Client: How does a nanobody grip a surface where exposed hydrocarbon lies among acidic side chains and bare loop backbone? That is the problem at this site on Immunity protein 50 of a polymorphic toxin system.

The target: MGGDWQRLLASPDCLGVLYGEDPPPPDACDLFSVHIDERGNSVTLGFDTRRLPVNLPAEWERKGLNAFEFHLVFTEVTGLRVTGWGAAEAKRVRVSFREGGGFDVVLGAEESGIVFGAAAVRPAGPRAYLASDSP

The starting nanobody: QVQLQESGGGLVQPGGSLRLSCAASGFTSDNDIMSWVRQAPGEGREWVSSINSDGTNIFYAKSVKGRFTIARDNVKNTLYLLMDSLKSDDTAVYYCAKLDLSDDGWDQSWGQGTQVTVSS

The predicted pose of the binder on its target:
């Protein structure tokens, strides 16, 4: 599961300059938002993680921040199908590279959740912040 | 506007050394990460090393750890990559990248690259 996700996020064009070769695996990321934009033909996935980037800007480190938010914007979306959505589906994120380019995305399972294809993906909205640690 | 200019590439034999430089011009801040990224012919870009603004966080790709050293001189606004024990697999165009993070922004600047060729 983590191979294609890890390769995607480790790209210098994605999160690689922040995480190097070791971005958070899918189970370390909380998917908190799915935004479907018909006009932009895009699906944006919002994630929070407690696994901070290893390459933080010094200002963020001085603030003692403990959580990191990032978004993946998938564009030229095809075959979007929603058959269910909830907390269980949000815990299972799979991104796979297509042969010949593009991506297949499954949130949950193919028969229960959200599935779509996309030609491209880019990162957006990265920020570090201080989250409540109510243990 | 940040402008980045790499230099120091060249042809070297296996086992040799090179020092790359990247001069940054324009406004710079305490709020950046600078990186070296390389691209071998016909391949995607590969992250090599990163350093934060005060030098407290330094990281290397596994393929170069122990052989390459990143450093920055904030007085001269210059990033360096000292490459030792070079191998043919290190042949690539080496790019300097500067990631400036602001309120809601992700602003990554790239240099034009400098060629490193390791050939016997």
């Amino acid at each position: 599961m983590g191979g294609d996700w890890q390769r995607l996020l480790a790209s210098p064009d994605c999160l690689g300059v922040l995480y190097g070769e070791d971005p958070p695996p899918p189970d370390a990321c909380d998917l908190f938002s799915v935004h479907i934009d018909e006009r932009g033909n895009s699906v944006t996935l919002g994630f929070d993680t407690r696994r901070l980037p290893v390459n933080l800007p010094a200002e963020w480190e001085r603030k003692g921040l403990n959580a990191f938010e990032f978004h993946l914007v998938f564009t030229e979306v095809t075959g979007l199908r929603v058959t269910g959505w909830g907390a269980a589906e949000a815990k299972r994120v799979r991104v796979s590279f297509r042969e010949g380019g593009g991506f297949d995305v499954v949130l949950g399972a193919e028969e229960s959740g959200i599935v779509f294809g996309a030609a491209a993906v880019r990162p957006a909205g990265p920020r570090a912040y201080l989250a409540s640690d109510s243990p | 506007q940040v402008q980045l200019q790499e230099s120091g590439g060249g042809l070297v034999q296996p086992g040799g050394s090179l020092r790359l430089s990247c001069a940054a011009s324009g406004f710079t801040s305490d709020n950046d990460i600078m990186s070296w990224v390389r691209q071998a012919p016909g391949e995607g870009r590969e992250w090599v090393s990163s350093i934060n603004s005060d030098g407290t966080n330094i990281f290397y790709a596994k393929s170069v750890k122990g052989r390459f050293t990143i450093a920055r001189d904030n007085v001269k606004n210059t990033l360096y990559l000292l490459m030792d024990s070079l191998k043919s697999d290190d042949t690539a165009v080496y790019y300097c990248a500067k990631l400036d993070l602001s309120d809601d922004g992700w602003d990554q600047s790239w240099g034009q690259g400098t060629q490193v060729t390791v050939s016997s």

Consultant: It has to cover the greasy parts without leaving polar groups short of partners. Every structure and outcome here is a model's prediction, untested by experiment. Numbering runs sequentially along each chain, not by an antibody scheme.

Client: The first trial is I33→V in CDR1, where isoleucine rests against the target's N55, L56 and P57. Does it weaken the interaction?

Consultant: No, the predicted interaction is essentially unaffected. Valine keeps N55 and P57 but loses L56, while binder D54 gains a salt bridge to target R62, which may compensate. The starting sequence remains the working design.

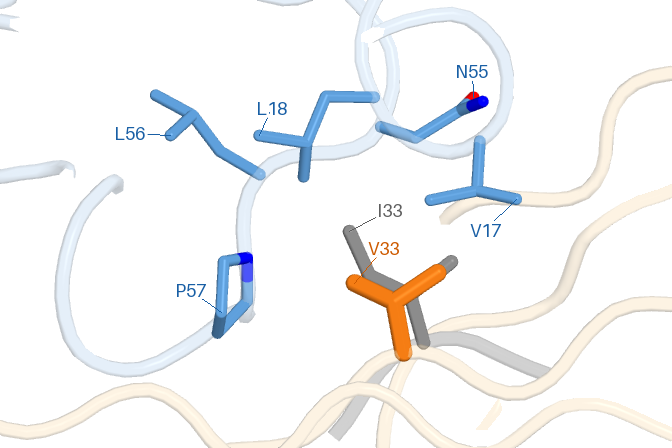
I33→V beside target N55, L56 and P57, with the old side chain gray, the new one orange and target residues blue. In every panel, a dashed line is a polar contact in that particular model; the text counts only contacts that most of the models share.

Client: In CDR2, S50 and N57 hydrogen-bond to target N55 and E61, respectively. Does the variant with S50→V and N57→F retain less affinity?

Consultant: Yes, it is predicted to retain less, so neither is kept. Valine meets target V17 and N55, and phenylalanine lies against E61, but neither side chain can hydrogen-bond. That probably costs something, though their shares cannot be separated.

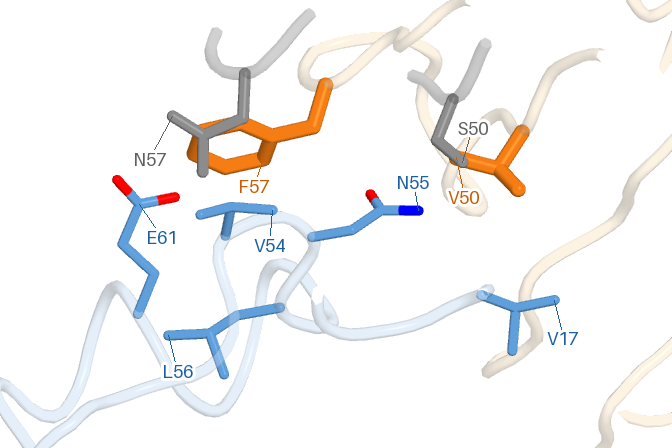
S50→V and N57→F with target V17, N55 and E61.

Client: D104 in CDR3 has no steady contact with the target. Is D104→N harmful or helpful to the complex?

Consultant: Helpful, in the model, and it joins the working design. N104 forms a backbone-to-backbone hydrogen bond with target P126, while binder L101 reaches P126 and W47 reaches target V17. A neutral amide may let the loop settle closer.

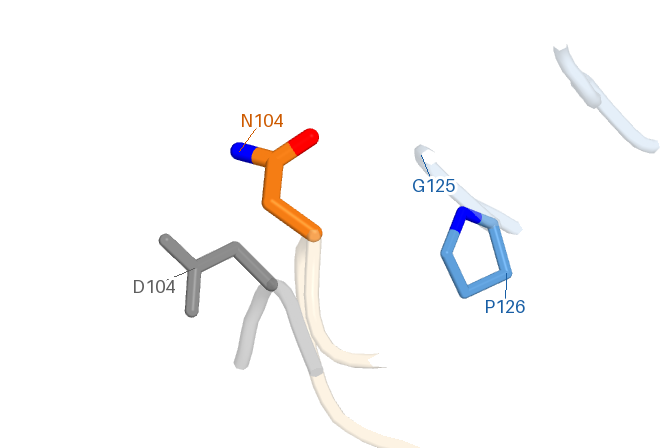
D104→N near target G125 and P126.

Client: S35 in CDR1 grazes target V17, and F59 in CDR2 leans on target V54 and N55. Do S35→F and F59→E leave affinity intact?

Consultant: Predicted affinity actually increases, and both are carried forward. F35 sits against V17, and the new glutamate keeps N55. Binder D30 also gains backbone hydrogen bonds to target A58 and E59 and a salt bridge to R62. That suggests CDR1 seats better, but this trial cannot credit either substitution alone.

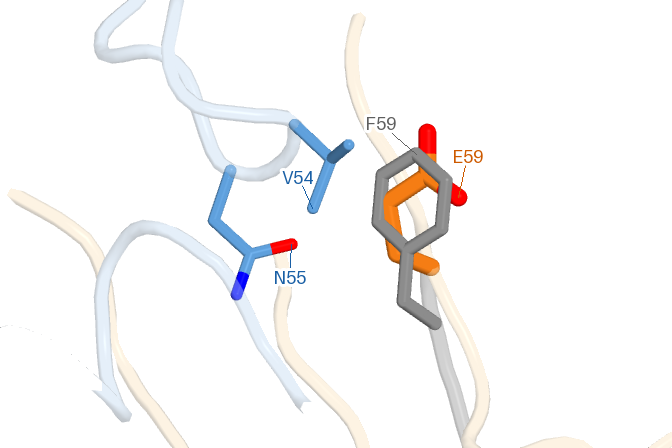
F59→E beside target V54 and N55.

Client: In CDR3, N104 now only brushes target G125, P126 and R127, while Q108 hydrogen-bonds to the backbone of target P12. Is N104→Y with Q108→W an improvement or a regression?

Consultant: A large regression in predicted binding. Tryptophan reaches target V17 and P123 but gives up the hydrogen bond, and tyrosine finds no steady partner. Binder D30 loses its backbone bonds too, so the added bulk may shift the whole nanobody.

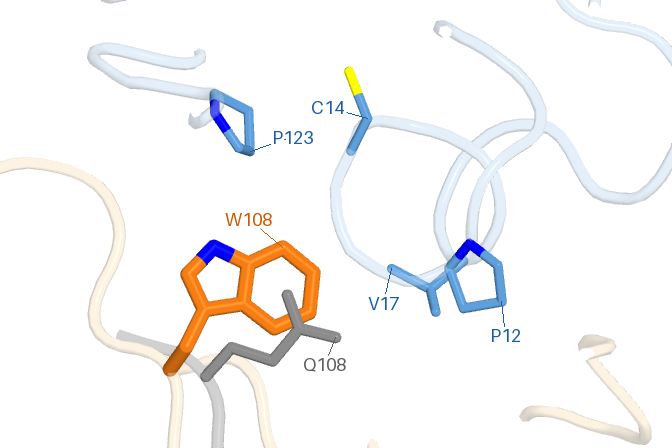
Q108→W among target P12, V17 and P123.

Client: Binder E59 lies against target N55, and G105 in CDR3 skims target P126. Do E59→F and G105→D weaken the interaction?

Consultant: Yes, they greatly weaken the modelled interaction. Phenylalanine meets target G20 and V54 instead of N55, aspartate still only skims P126, and binder I33, S50 and N52 lose contacts along target N55 to P57. Either substitution could be responsible.

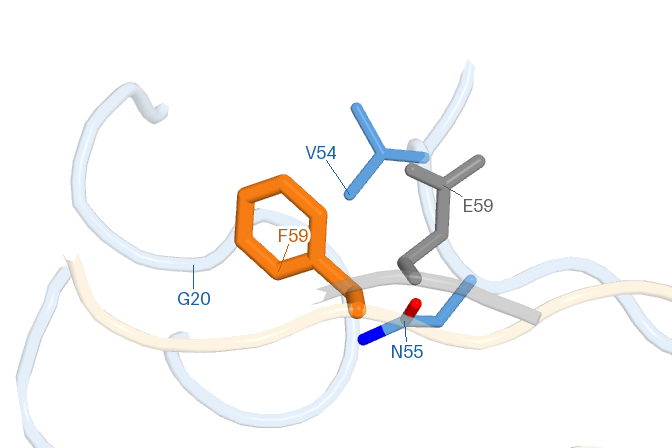
E59→F with target G20, V54 and N55.

Client: S53 in CDR2 hardly reaches target A58, whereas W106 in CDR3 nestles among target L15, L18, P123 and P126. Does the variant with S53→Y and W106→L retain less affinity?

Consultant: Yes, far less, by prediction. Leucine keeps the prolines but loses L15 and L18, and tyrosine makes no lasting contact. An underfilled hydrophobic patch is a plausible cause, although the tyrosine may contribute.

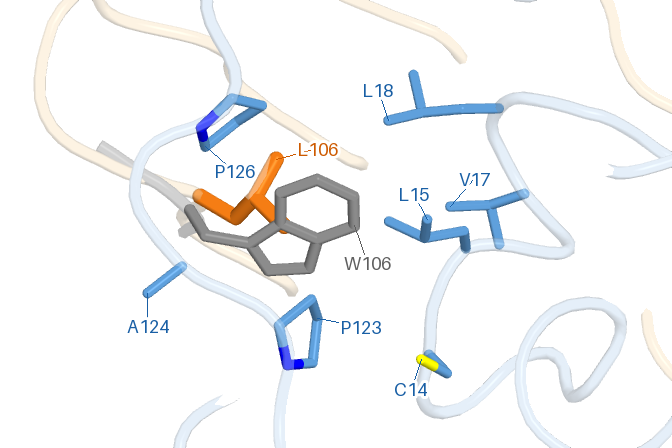
W106→L amid target L15, L18, P123 and P126.

Client: Is Q108→Y alone harmful or helpful, given the glutamine's bond to the backbone of target P12?

Consultant: Harmful, the model says. Tyrosine bonds to the backbones of target P12 and C14 and touches D13 and V17, yet binder D30 loses its backbone bonds and salt bridge. The local gain seems to come at the expense of CDR1.

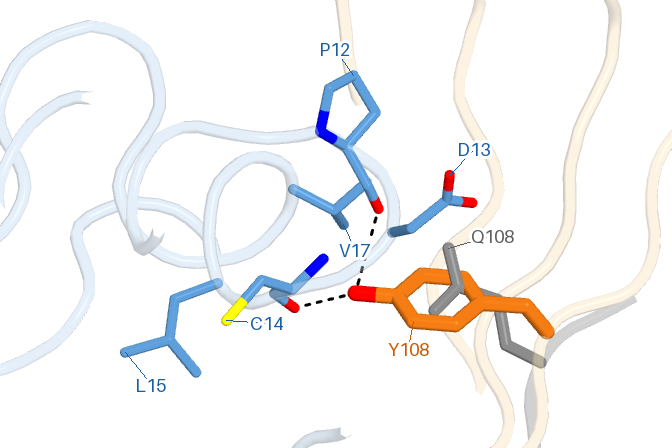
Q108→Y beside target P12, D13, C14 and V17.

Client: Binder F35 rests on target V17, and G105 lies at the edge of target P126. Do F35→W and G105→N leave affinity intact?

Consultant: No, computed affinity drops sharply. Both new residues keep the same partners, but binder S50, N52 and N57 lose contacts with target N55, P57 and V54. Perhaps the larger ring pushes CDR2 away, or CDR3 misses glycine's flexibility.

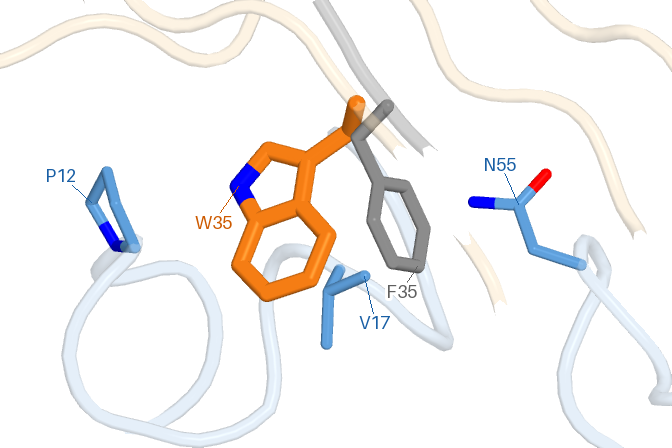
F35→W with target P12, V17 and N55.

Client: What about E59→F by itself, replacing the binder glutamate that sits against target N55? Improvement or regression?

Consultant: A large predicted regression. Phenylalanine covers target V54 and N55, but binder D30 loses its backbone bonds and S50 its packing against N55. This isolates the value of glutamate here. A polar side chain may suit the spot beside N55 better than an aromatic ring does.

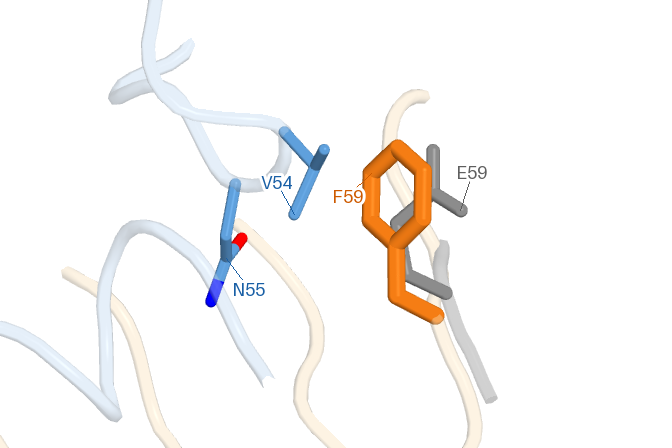
E59→F against target V54 and N55.

Client: N104→D and Q108→I replace the asparagine brushing target G125 to R127 and the glutamine bonded to target P12. Do they weaken the interaction?

Consultant: Yes, the predicted interaction weakens. Aspartate has no stable contact, and isoleucine only grazes P12 and V17, with no hydrogen bond. That fits the earlier preference for asparagine at 104, leaving isoleucine's share uncertain.

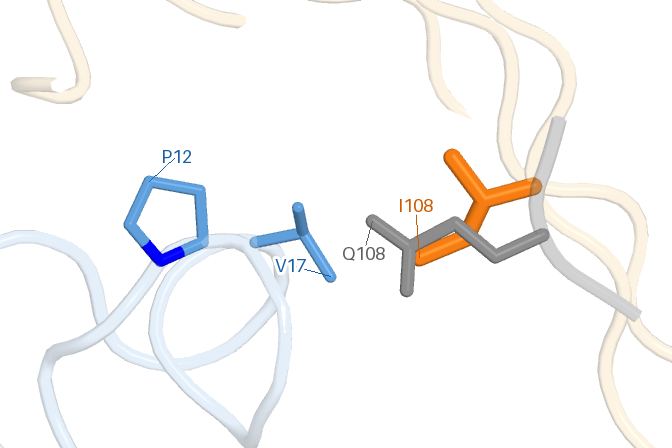
Q108→I near target P12 and V17.

Client: Binder I33 still touches target N55, L56 and P57. Does I33→V retain less affinity than the present working design?

Consultant: Yes, it is expected to retain far less. Valine again loses L56, and this time binder N57 also loses its bond to the L56 backbone. The contacts don't fully explain the size of the drop, but a substitution tolerated in one background can evidently be costly in another.

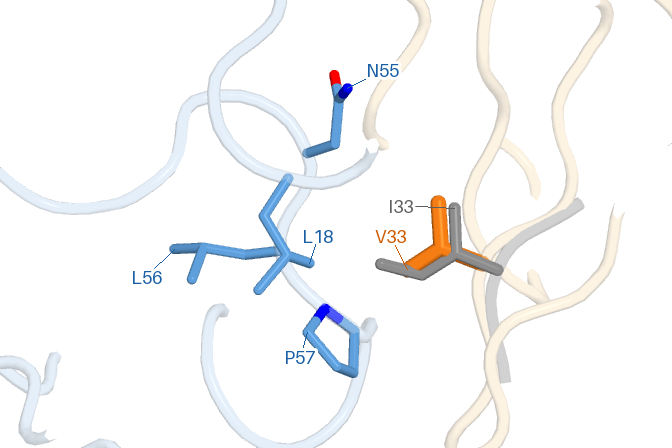
I33→V with target L18, N55, L56 and P57.

Client: L101 in CDR3 contacts target P57, W60 and P126, and N104 lightly meets target G125 to R127. Are L101→M and N104→S harmful or helpful?

Consultant: Very harmful to the modelled complex. Methionine keeps those partners and adds target L18, but serine has no steady contact, and binder D30 loses its backbone bonds and salt bridge. Either change might alter how CDR3 seats the nanobody.

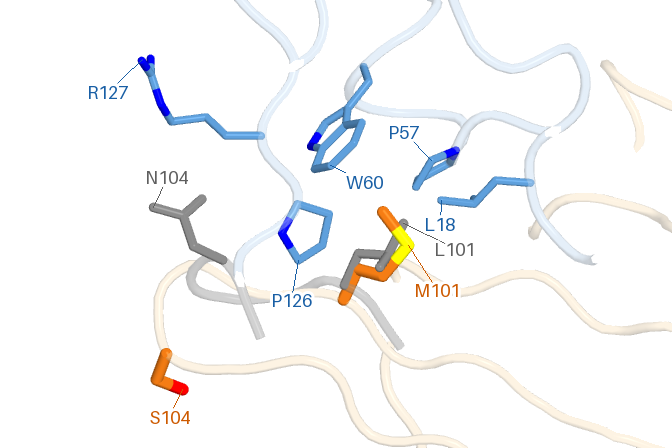
L101→M and N104→S among target L18, P57, W60, P126 and R127.

Client: Binder N57 lies along target N55 and L56, hydrogen-bonding to E61 and the backbones of V54 and L56. Does N57→R leave affinity intact?

Consultant: No, predicted affinity drops. Arginine touches L56 and forms a salt bridge with E61, but the backbone bonds disappear. An exposed charge pair probably cannot repay the loss of a short amide fitted to the backbone.

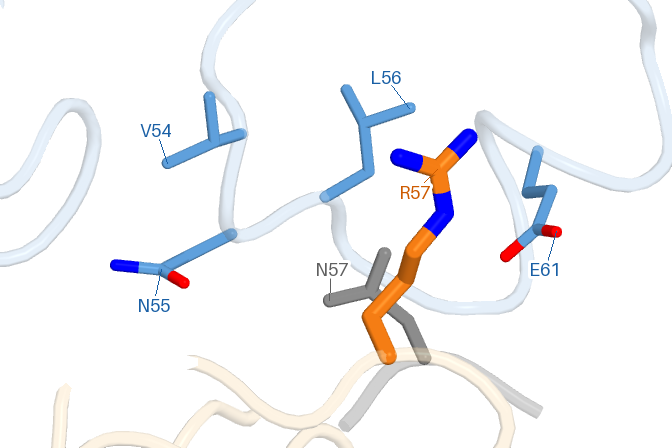
N57→R beside target V54, L56 and E61.

Client: T56 in CDR2 only just reaches target E61. Is T56→H an improvement or a regression?

Consultant: Neither; it is predicted to perform on par, so threonine stays. Histidine makes similarly faint contact with E61, which suggests that this peripheral position has room to vary.

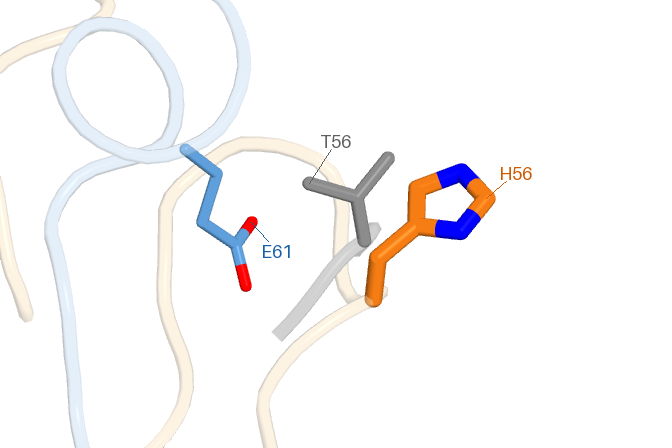
T56→H near target E61.

Client: Binder F35 sits on target V17, and G105 grazes target P126. Do F35→S and G105→K weaken the interaction?

Consultant: No, the predicted interaction tightens, and both are kept. Serine still contacts V17, and lysine only grazes P126. Binder S50 now bonds to the V17 backbone, L99 reaches V17, and L101 trades target P57 for L18, though N57 loses its bond to target E61. Removing the ring may let V17 settle deeper, but lysine's contribution cannot be separated.

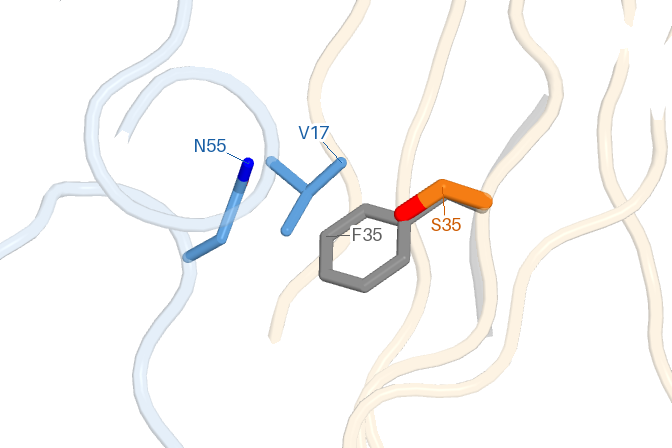
F35→S beside target V17 and N55.

Client: Which design ranks best overall?

Consultant: The one carrying F59→E, D104→N and G105→K, with position 35 back at serine. Its predicted binding is far better than the start's, and its interface is modelled with confidence.

Its sequence: QVQLQESGGGLVQPGGSLRLSCAASGFTSDNDIMSWVRQAPGEGREWVSSINSDGTNIEYAKSVKGRFTIARDNVKNTLYLLMDSLKSDDTAVYYCAKLDLSDNKWDQSWGQGTQVTVSS

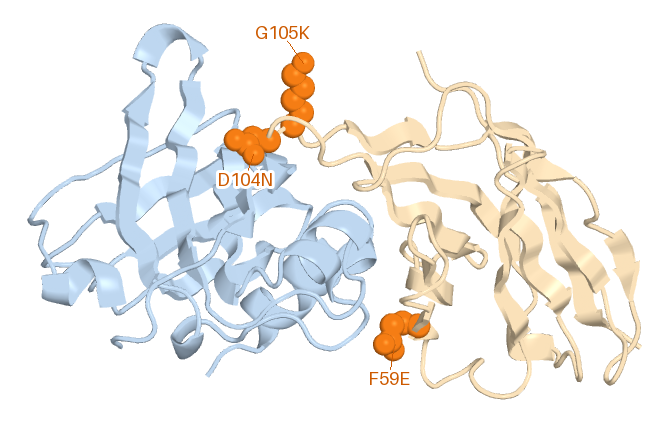
The whole final complex, with the target pale blue, the binder pale orange and side chains that differ from the start as orange spheres.

Client: So what does this target want from a binder?

Consultant: The predictions favor a hydrophobic center edged with closely fitted polar groups. In the center, binder L99, L101 and W106 cover target L15, V17, L18, W60, P123 and P126, and the full length of isoleucine is preferred at 33, beside target N55 to P57. Framework V37, R45, W47 and W110 extend the cover to target P12, G20 and E21.

Around that, they favor glutamate at binder position 59, neutral asparagine at 104, and the hydrogen-bonding side chains of S50, N57 and Q108, all of which reach target backbone. Binder D30 holds target A58, E59 and R62, and many lower-ranked variants lose some of that grip.

They argue against phenylalanine at 59, arginine at 57, aspartate at 104 and tyrosine at 108. Shrinking W106 or placing tryptophan at 35 also looks risky, though that evidence comes from paired substitutions. Extra contacts at one position are worth having only if the rest of the interface stays seated.